The binder covered a patch of strands and loops on the UPF0310 protein ENH56_10745 from Pseudomonadota, where leucine side chains and exposed backbone lay among charged residues.

The target sequence, possibly one domain of the protein: MLEEPQFWIGVACRSHVKVGVAGGFCQLGHGKLAPVKRLKRGDGLIYYSPRETLDDRNTVQVFTAIGKVLDDAPYEVEQKPGFCPMRRDVLYLKSEDASIRDLLHKLNFTKGLGSSWGMVFRRSSIQIEREDFARIADCMSTSMTRWE

The starting design, a 93-residue minibinder: MRFRFASGPYDALEVSARTARRVLRRQLGAEDAEDVQAKFGRFTDEDGRVRAAARISAIEDGDIVETDLAEEISEDATPEQLRARALRLLESQ

Modelled complex:
């Protein structure tokens, strides 16, 4: 039975996104189960990175990865003693970083928010419309053919 | 902050484009697959045997296509031994 894919923004600093891209996985909400449990096989995931690293004051405000969720269920790993985050496997696509500032007025979920747009990214993950996902993907030089 | 990738059920595996295409073609008949990812890992089968595993995933016409290959390995196999065995499994196709 085929279901239509859902589309998601995950929020993480760029350094954490790069680690997940290299490993072919995602973690959301600092490794919590709930945000990754909502992802379904075939869903689209784009990462937004407000900063380069967690402790760095260097803001970057870019979309840093785009991929397709590969698995049907979360799994746990021991990343370090006492820290056992939940993950999903993701097939990440070749892409370029794209600044959110070029998109704020175009995306349905950010247009009209003015200076408050950043508040939507205080959540670790956000479900968005296919149209918004496609606009971001285009700016990241990635085709939506992977979800058609 | 320090990220460590622990060996999970599947970890990233570098494989040549030629090997990936051959595996996808031979195992799945996937002639037009794009966006290839390979991973390796281990699991214990129903008989209690530890197996090294290789997984190739790709997208063909918007759909995920995947194939797994596995063979028995020592329960004491290190992550490096698992990775080497998984690569050999893919390359022998």
């Amino acid at each position: 039975m085929l279901e239509e894919p859902q589309f998601w923004i995950g929020v993480a600093c760029r350094s954490h996104v790069k680690v997940g891209v290299a490993g072919g996985f995602c973690q959301l909400g600092h490794g919590k189960l709930a945000p990754v449990k909502r992802l379904k096989r075939g869903d689209g995931l784009i990462y937004y990175s407000p900063r380069e690293t967690l402790d760095d004051r260097n803001t970057v405000q870019v979309f840093t990865a785009i991929g397709k969720v590969l698995d049907d269920a979360p799994y746990e790993v021991e990343q370090k003693p006492g820290f056992c985050p939940m993950r999903r496997d993701v097939l990440y696509l070749k892409s370029e970083d794209a600044s959110i500032r070029d998109l704020l007025h175009k995306l349905n979920f950010t247009k009209g928010l003015g200076s408050s747009w950043g508040m939507v990214f205080r959540r670790s993950s956000i479900q968005i419309e296919r149209e918004d996902f496609a606009r971001i993907a285009d700016c990241m030089s990635t085709s939506m053919t992977r979800w058609e | 902050m320090r990220f460590r990738f622990a060996s999970g059920p599947y970890d990233a595996l570098e494989v040549s484009a030629r090997t990936a295409r051959r595996v996808l073609r031979r195992q799945l008949g996937a002639e037009d697959a794009e966006d290839v990812q390979a991973k390796f890992g281990r699991f214990t089968d129903e008989d209690g045997r530890v197996r090294a595993a290789a997984r190739i995933s790709a997208i063909e016409d918007g759909d995920i296509v995947e194939t797994d290959l596995a063979e028995e390995i020592s329960e004491d196999a290190t992550p490096e031994q698992l990775r080497a065995r998984a690569l050999r499994l893919l390359e022998s196709q």

All structures and effects described here came from computation, and none was measured in an experiment. Each round altered the best design so far, called the parent, and was compared with it.

Round 1 combined F5->V, A6->S, K39->Y and E66->D, and predicted affinity decreased sharply. The variant could not be placed reliably on the target. Binder K39 had hydrogen-bonded to the backbone of target G23 and G24 and formed a salt bridge with target D89, while binder E66 had paired with target R41. Tyrosine lacks lysine's charge and aspartate has less reach than glutamate, so either could have hurt. Positions 5 and 6 had made no steady contact.

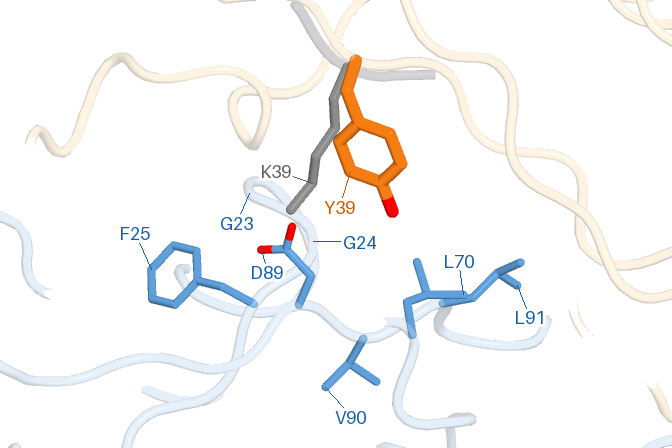
K39->Y laid onto the parent's pose near target G23, G24 and D89, with the old side chain gray, the new one orange and target residues blue. These views use one predicted model apiece and draw its polar contacts as dashes; the text goes by what most predictions agree on, which may be fewer bonds.

In round 2, Y10->R increased predicted affinity. The tyrosine, on the binder's first strand, had made no lasting contact, whereas arginine formed salt bridges with target D71 and D89 and lay against target Y75. A long, positive side chain appeared to suit this acidic spot, and the variant became the parent.

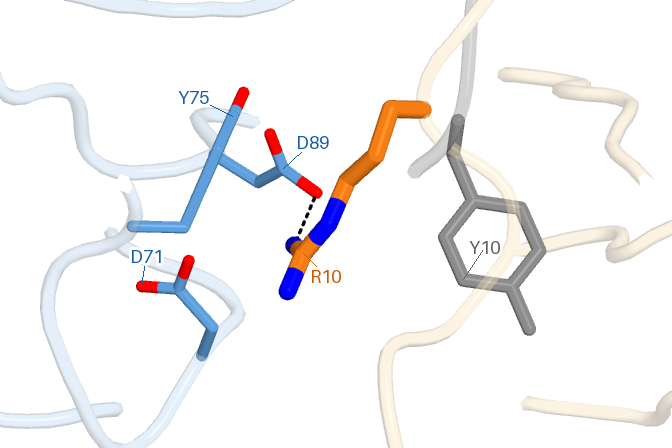
Y10->R with target D71, Y75 and D89.

Round 3 tried E66->K, which brought a large decrease in predicted affinity. No dependable binding pose emerged. The change put a positive charge on the binder's fourth strand where glutamate had paired with target R41, probably turning attraction into repulsion.

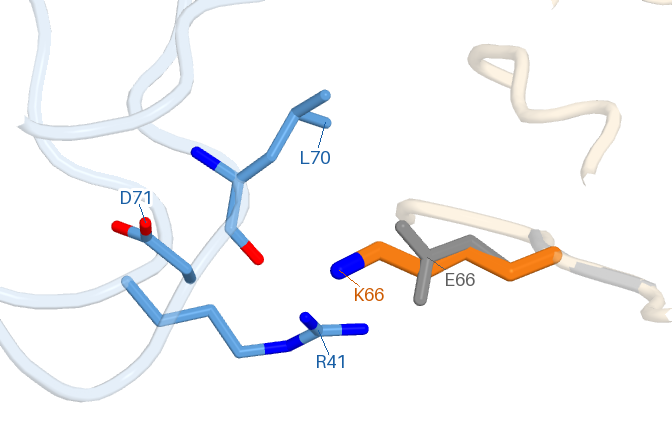
E66->K laid onto the parent's pose near target R41, L70 and D71.

With R10->L in round 4, predicted affinity stayed about the same. Leucine kept none of the arginine's contacts, but neighboring binder P9 settled against target Y75 and V77. That may have compensated, or part of the earlier gain may have come simply from removing tyrosine. The parent kept R10.

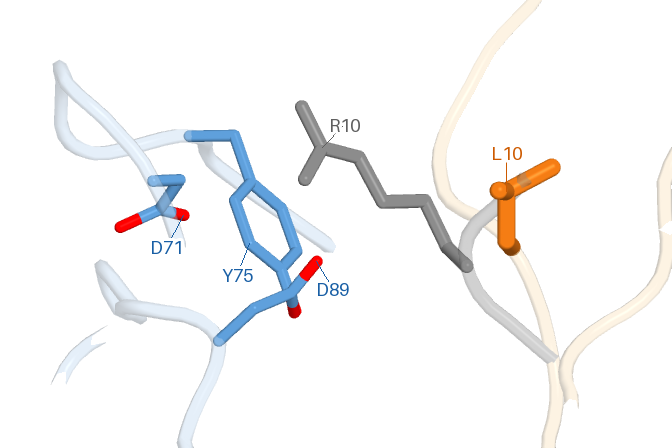
R10->L with target D71, Y75 and D89.

Round 5 made Q37->M on the binder's second strand and left predicted affinity essentially unchanged. Glutamine had hydrogen-bonded to the backbone of target V90 and rested on L91. Methionine gave up that bond for broader contact with target G24, L70, V90 and L91, apparently an even trade. The change was not kept.

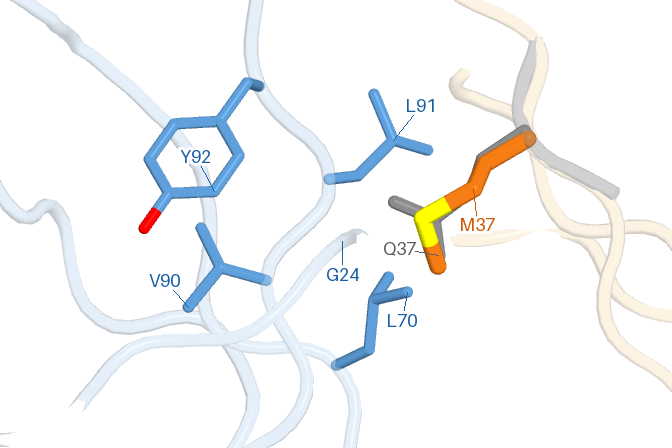
Q37->M with target G24, L70, V90 and L91.

Q37->Y, S57->D, I59->L and E66->R came together in round 6, and predicted affinity decreased steeply. The model found no convincing arrangement of the two proteins. Arginine repeated the charge reversal opposite target R41, which might have sufficed. Aspartate also brought a charge to where binder S57 had touched the nonpolar target L70, and the effects of the new shapes at 37 and 59 could not be separated.

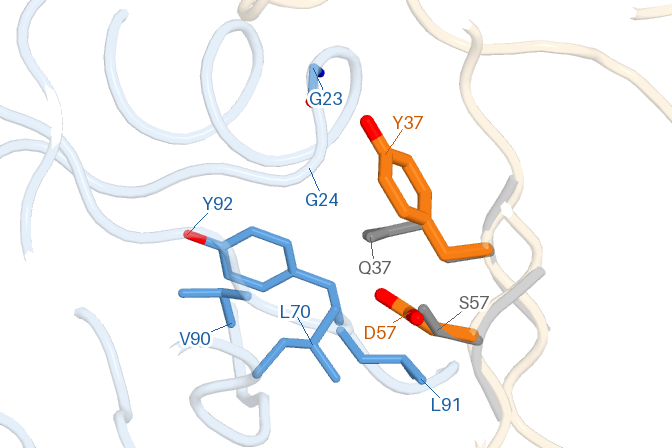
Q37->Y and S57->D laid onto the parent's pose near target G24, L70, V90 and L91.

Round 7 introduced P9->A, Q37->M, A58->Y and G62->S, with a large decrease in predicted affinity. Binder positions 9 and 58 only grazed the target, before and after. Serine kept the glycine's backbone hydrogen bond to target K68 and added contact with R146, W147 and E148, while methionine reached only target L70. These contacts did not clearly explain the loss.

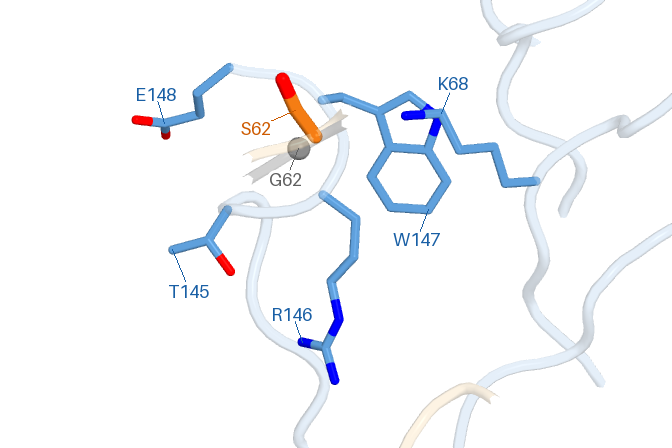
G62->S with target K68, R146, W147 and E148.

In round 8, D35->T decreased predicted affinity. The aspartate, in a binder loop, had rested against target L93 and formed a salt bridge with R146. Threonine touched target L91 and L93 but could not supply the charge, and binder I59 lost its contact with R146 too. Extra nonpolar contact seemed a poor replacement for the ion pair.

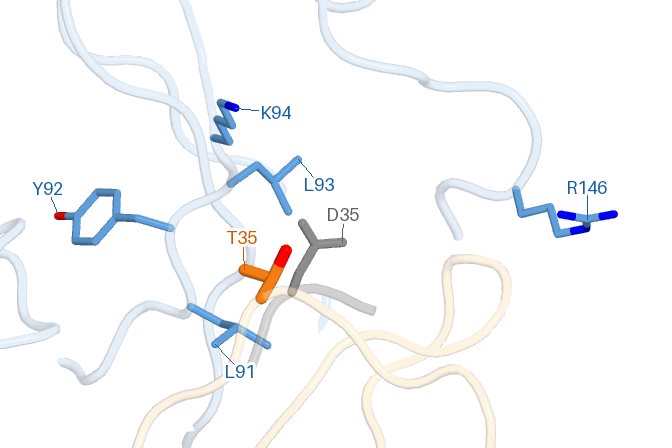
D35->T with target L91, L93 and R146.

Round 9 brought R21->K, E31->R, Q37->M and D61->N, and predicted affinity increased. Methionine again exchanged the hydrogen bond for contact with target G24, V90 and L91, while binder S57 eased away from target L70. Positions 21 and 31 made no steady contact in either form. Asparagine, like the aspartate before it, only brushed target E148, though removing a negative charge there may have relieved repulsion. Q37->M alone had been neutral, and no single change could be credited. All four passed into the new parent.

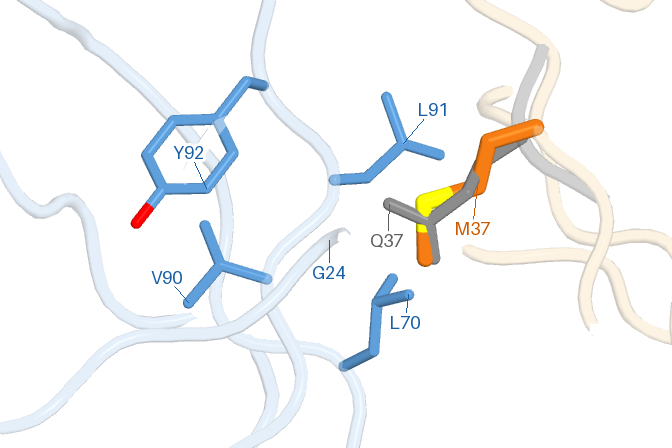
Q37->M with target G24, L70, V90 and L91.

After M37->K in round 10, predicted affinity decreased greatly. The methionine had nestled against target G24, V90 and L91, and with lysine the pose became uncertain. Since neutral glutamine had also served here, the likely problem was burying a charge against a largely nonpolar surface.

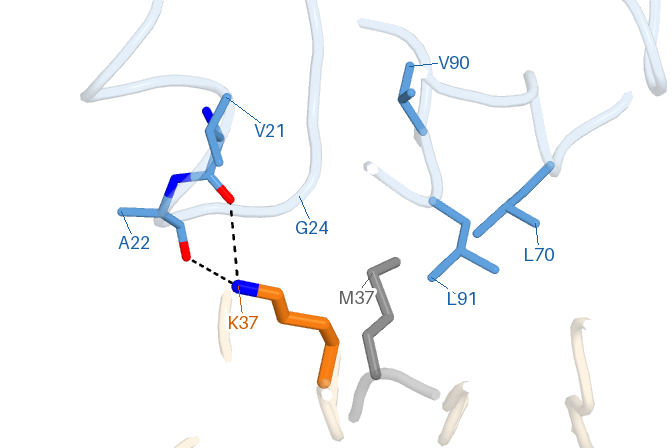
M37->K with target G24, L70, V90 and L91.

Round 11 joined R4->Q, S57->T, A58->N and I64->V, and the decrease in predicted affinity was large. No reliable complex was modelled, even though glutamine removed a positive charge near target R41. Binder I64 had fitted against target R41, K68 and L70, a space the shorter valine might fill less well. Changes at 57 and 58, which had only skimmed the target, could instead have disturbed the binder's third strand.

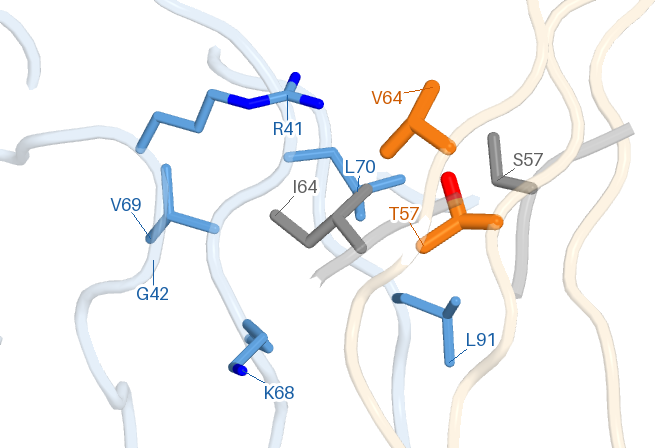
I64->V and S57->T laid onto the parent's pose near target R41, K68, L70 and L91.

R10->M, E34->K, D35->R and I64->V made up round 12, in which predicted affinity decreased sharply. The binder's position was again unresolved. Two acidic residues near target R146 had become positive, including its salt-bridge partner D35, so repulsion was a plausible cause. The variant also removed the charge facing target D89 at position 10 and shortened I64, leaving the blame uncertain.

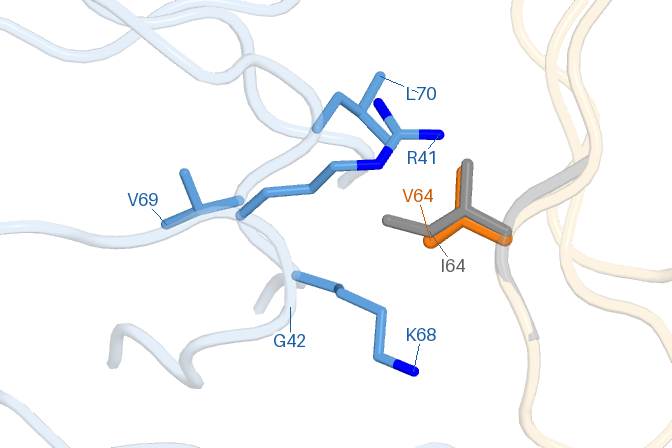
I64->V laid onto the parent's pose near target R41, K68 and L70.

Round 13 tested E66->V alone, and predicted affinity decreased by a wide margin. Valine could not pair with target R41, and no trustworthy pose was found. Because it carries no charge, repulsion could not be the whole story at this position: the glutamate's charge, length or polarity seemed to matter in itself.

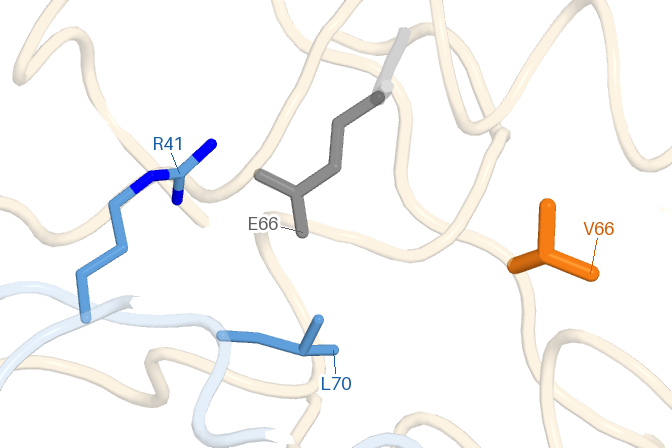
E66->V laid onto the parent's pose near target R41 and L70.

Round 14 repeated R10->L in the newer parent, with no appreciable shift in predicted affinity. The contacts with target Y75 and D89 disappeared, and binder P9 again met target V77. The salt bridge from binder E66 to target R41 also lapsed, which cautioned against explaining the glutamate's value by that bond alone. R10 was retained.

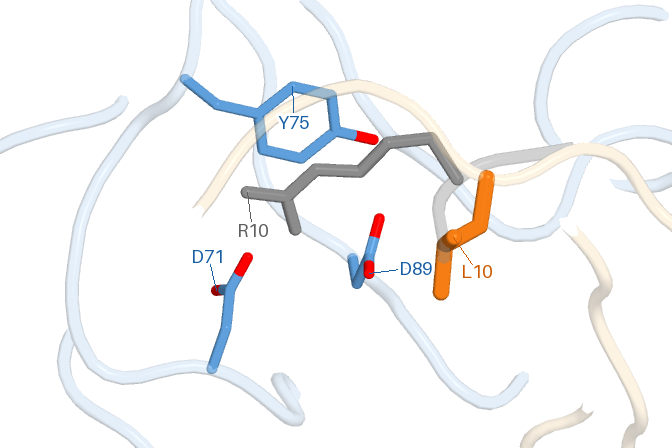
R10->L with target D71, Y75 and D89.

In round 15, R4->E, M37->T, R55->E and A58->L produced a steep decrease in predicted affinity. Glutamate at 4 might have complemented target R41, yet the complex could not be modelled with confidence. The short, branched threonine may have failed to cover target G24, V90 and L91 as methionine had. Binder R55 and A58 had made little or no contact, so any effect from them was probably indirect.

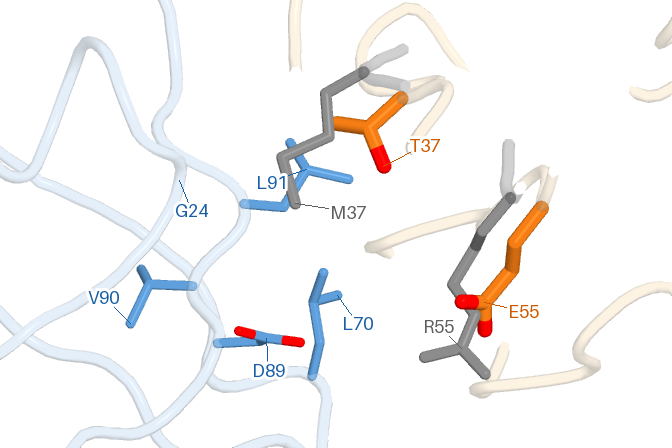
M37->T and R55->E laid onto the parent's pose near target G24, D89, V90 and L91.

G62->A, in round 16, left predicted affinity about level. This binder loop residue kept its backbone hydrogen bond to target K68, and alanine added contact with target R146, W147 and E148. There was evidently room for a methyl group but no clear reward, and glycine stayed.

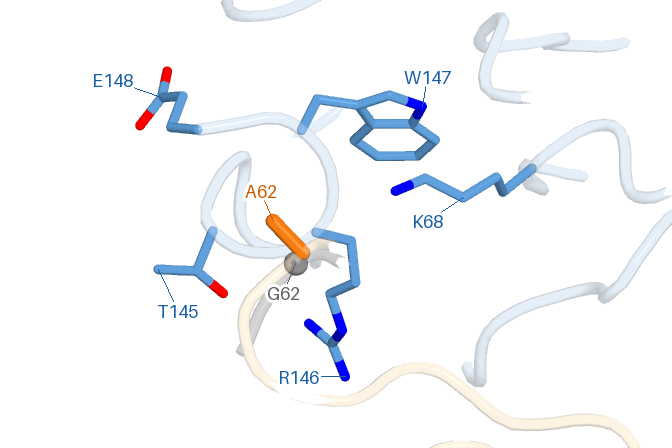
G62->A with target K68, R146, W147 and E148.

Round 17 combined P9->L, I59->M, G62->S and E66->Q, and predicted affinity decreased greatly. Position 9 remained peripheral, and methionine preserved the isoleucine's contacts with target K68, L91 and R146. Serine kept the bond to target K68 and touched R146, and both it and binder D35 gained hydrogen bonds to target backbone, at E148 and K94 respectively. However, glutamine merely grazed target R41 and L70, and binder M37 slipped off target V90. Losing E66 was a plausible cause, though it was not isolated.

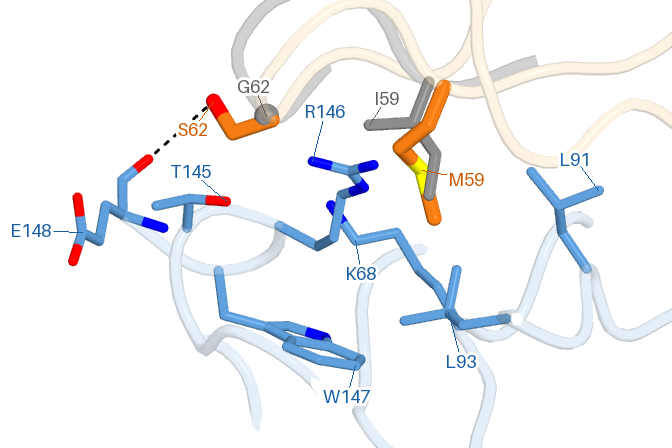
I59->M and G62->S with target K68, L91, R146 and E148.

The best design was the one from round 9, carrying Y10->R, R21->K, E31->R, Q37->M and D61->N. It had a confidently modelled interface and far higher predicted affinity than the start.

Its sequence: MRFRFASGPRDALEVSARTAKRVLRRQLGARDAEDVMAKFGRFTDEDGRVRAAARISAIENGDIVETDLAEEISEDATPEQLRARALRLLESQ

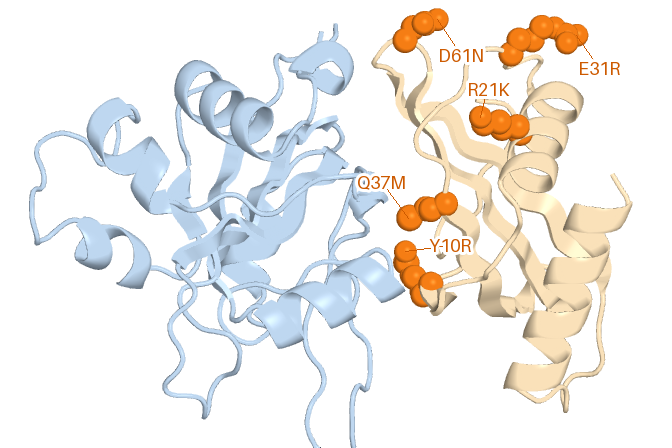
The final complex, with the target pale blue, the binder pale orange and side chains that differ from the start as orange spheres.

For this target, the predictions favored a nonpolar center flanked by complementary charges. Binder M37, I59 and I64 covered the region around target L91 and L70, although glutamine served as well as methionine at 37. Around them, the favored residues were glutamate at 66 facing target R41, aspartate at 35 facing target R146, and lysine at 39 reaching target D89 and the backbone of G23 and G24. Arginine at 10 beat tyrosine, but leucine did about as well, and position 62 accepted glycine or alanine for its backbone bond to target K68. The support for K39, I59 and I64 was weaker, since they were never changed alone. The clearest things to avoid were replacing E66, removing the charge at 35 and putting lysine at 37, and added contacts alone did not guarantee higher predicted affinity.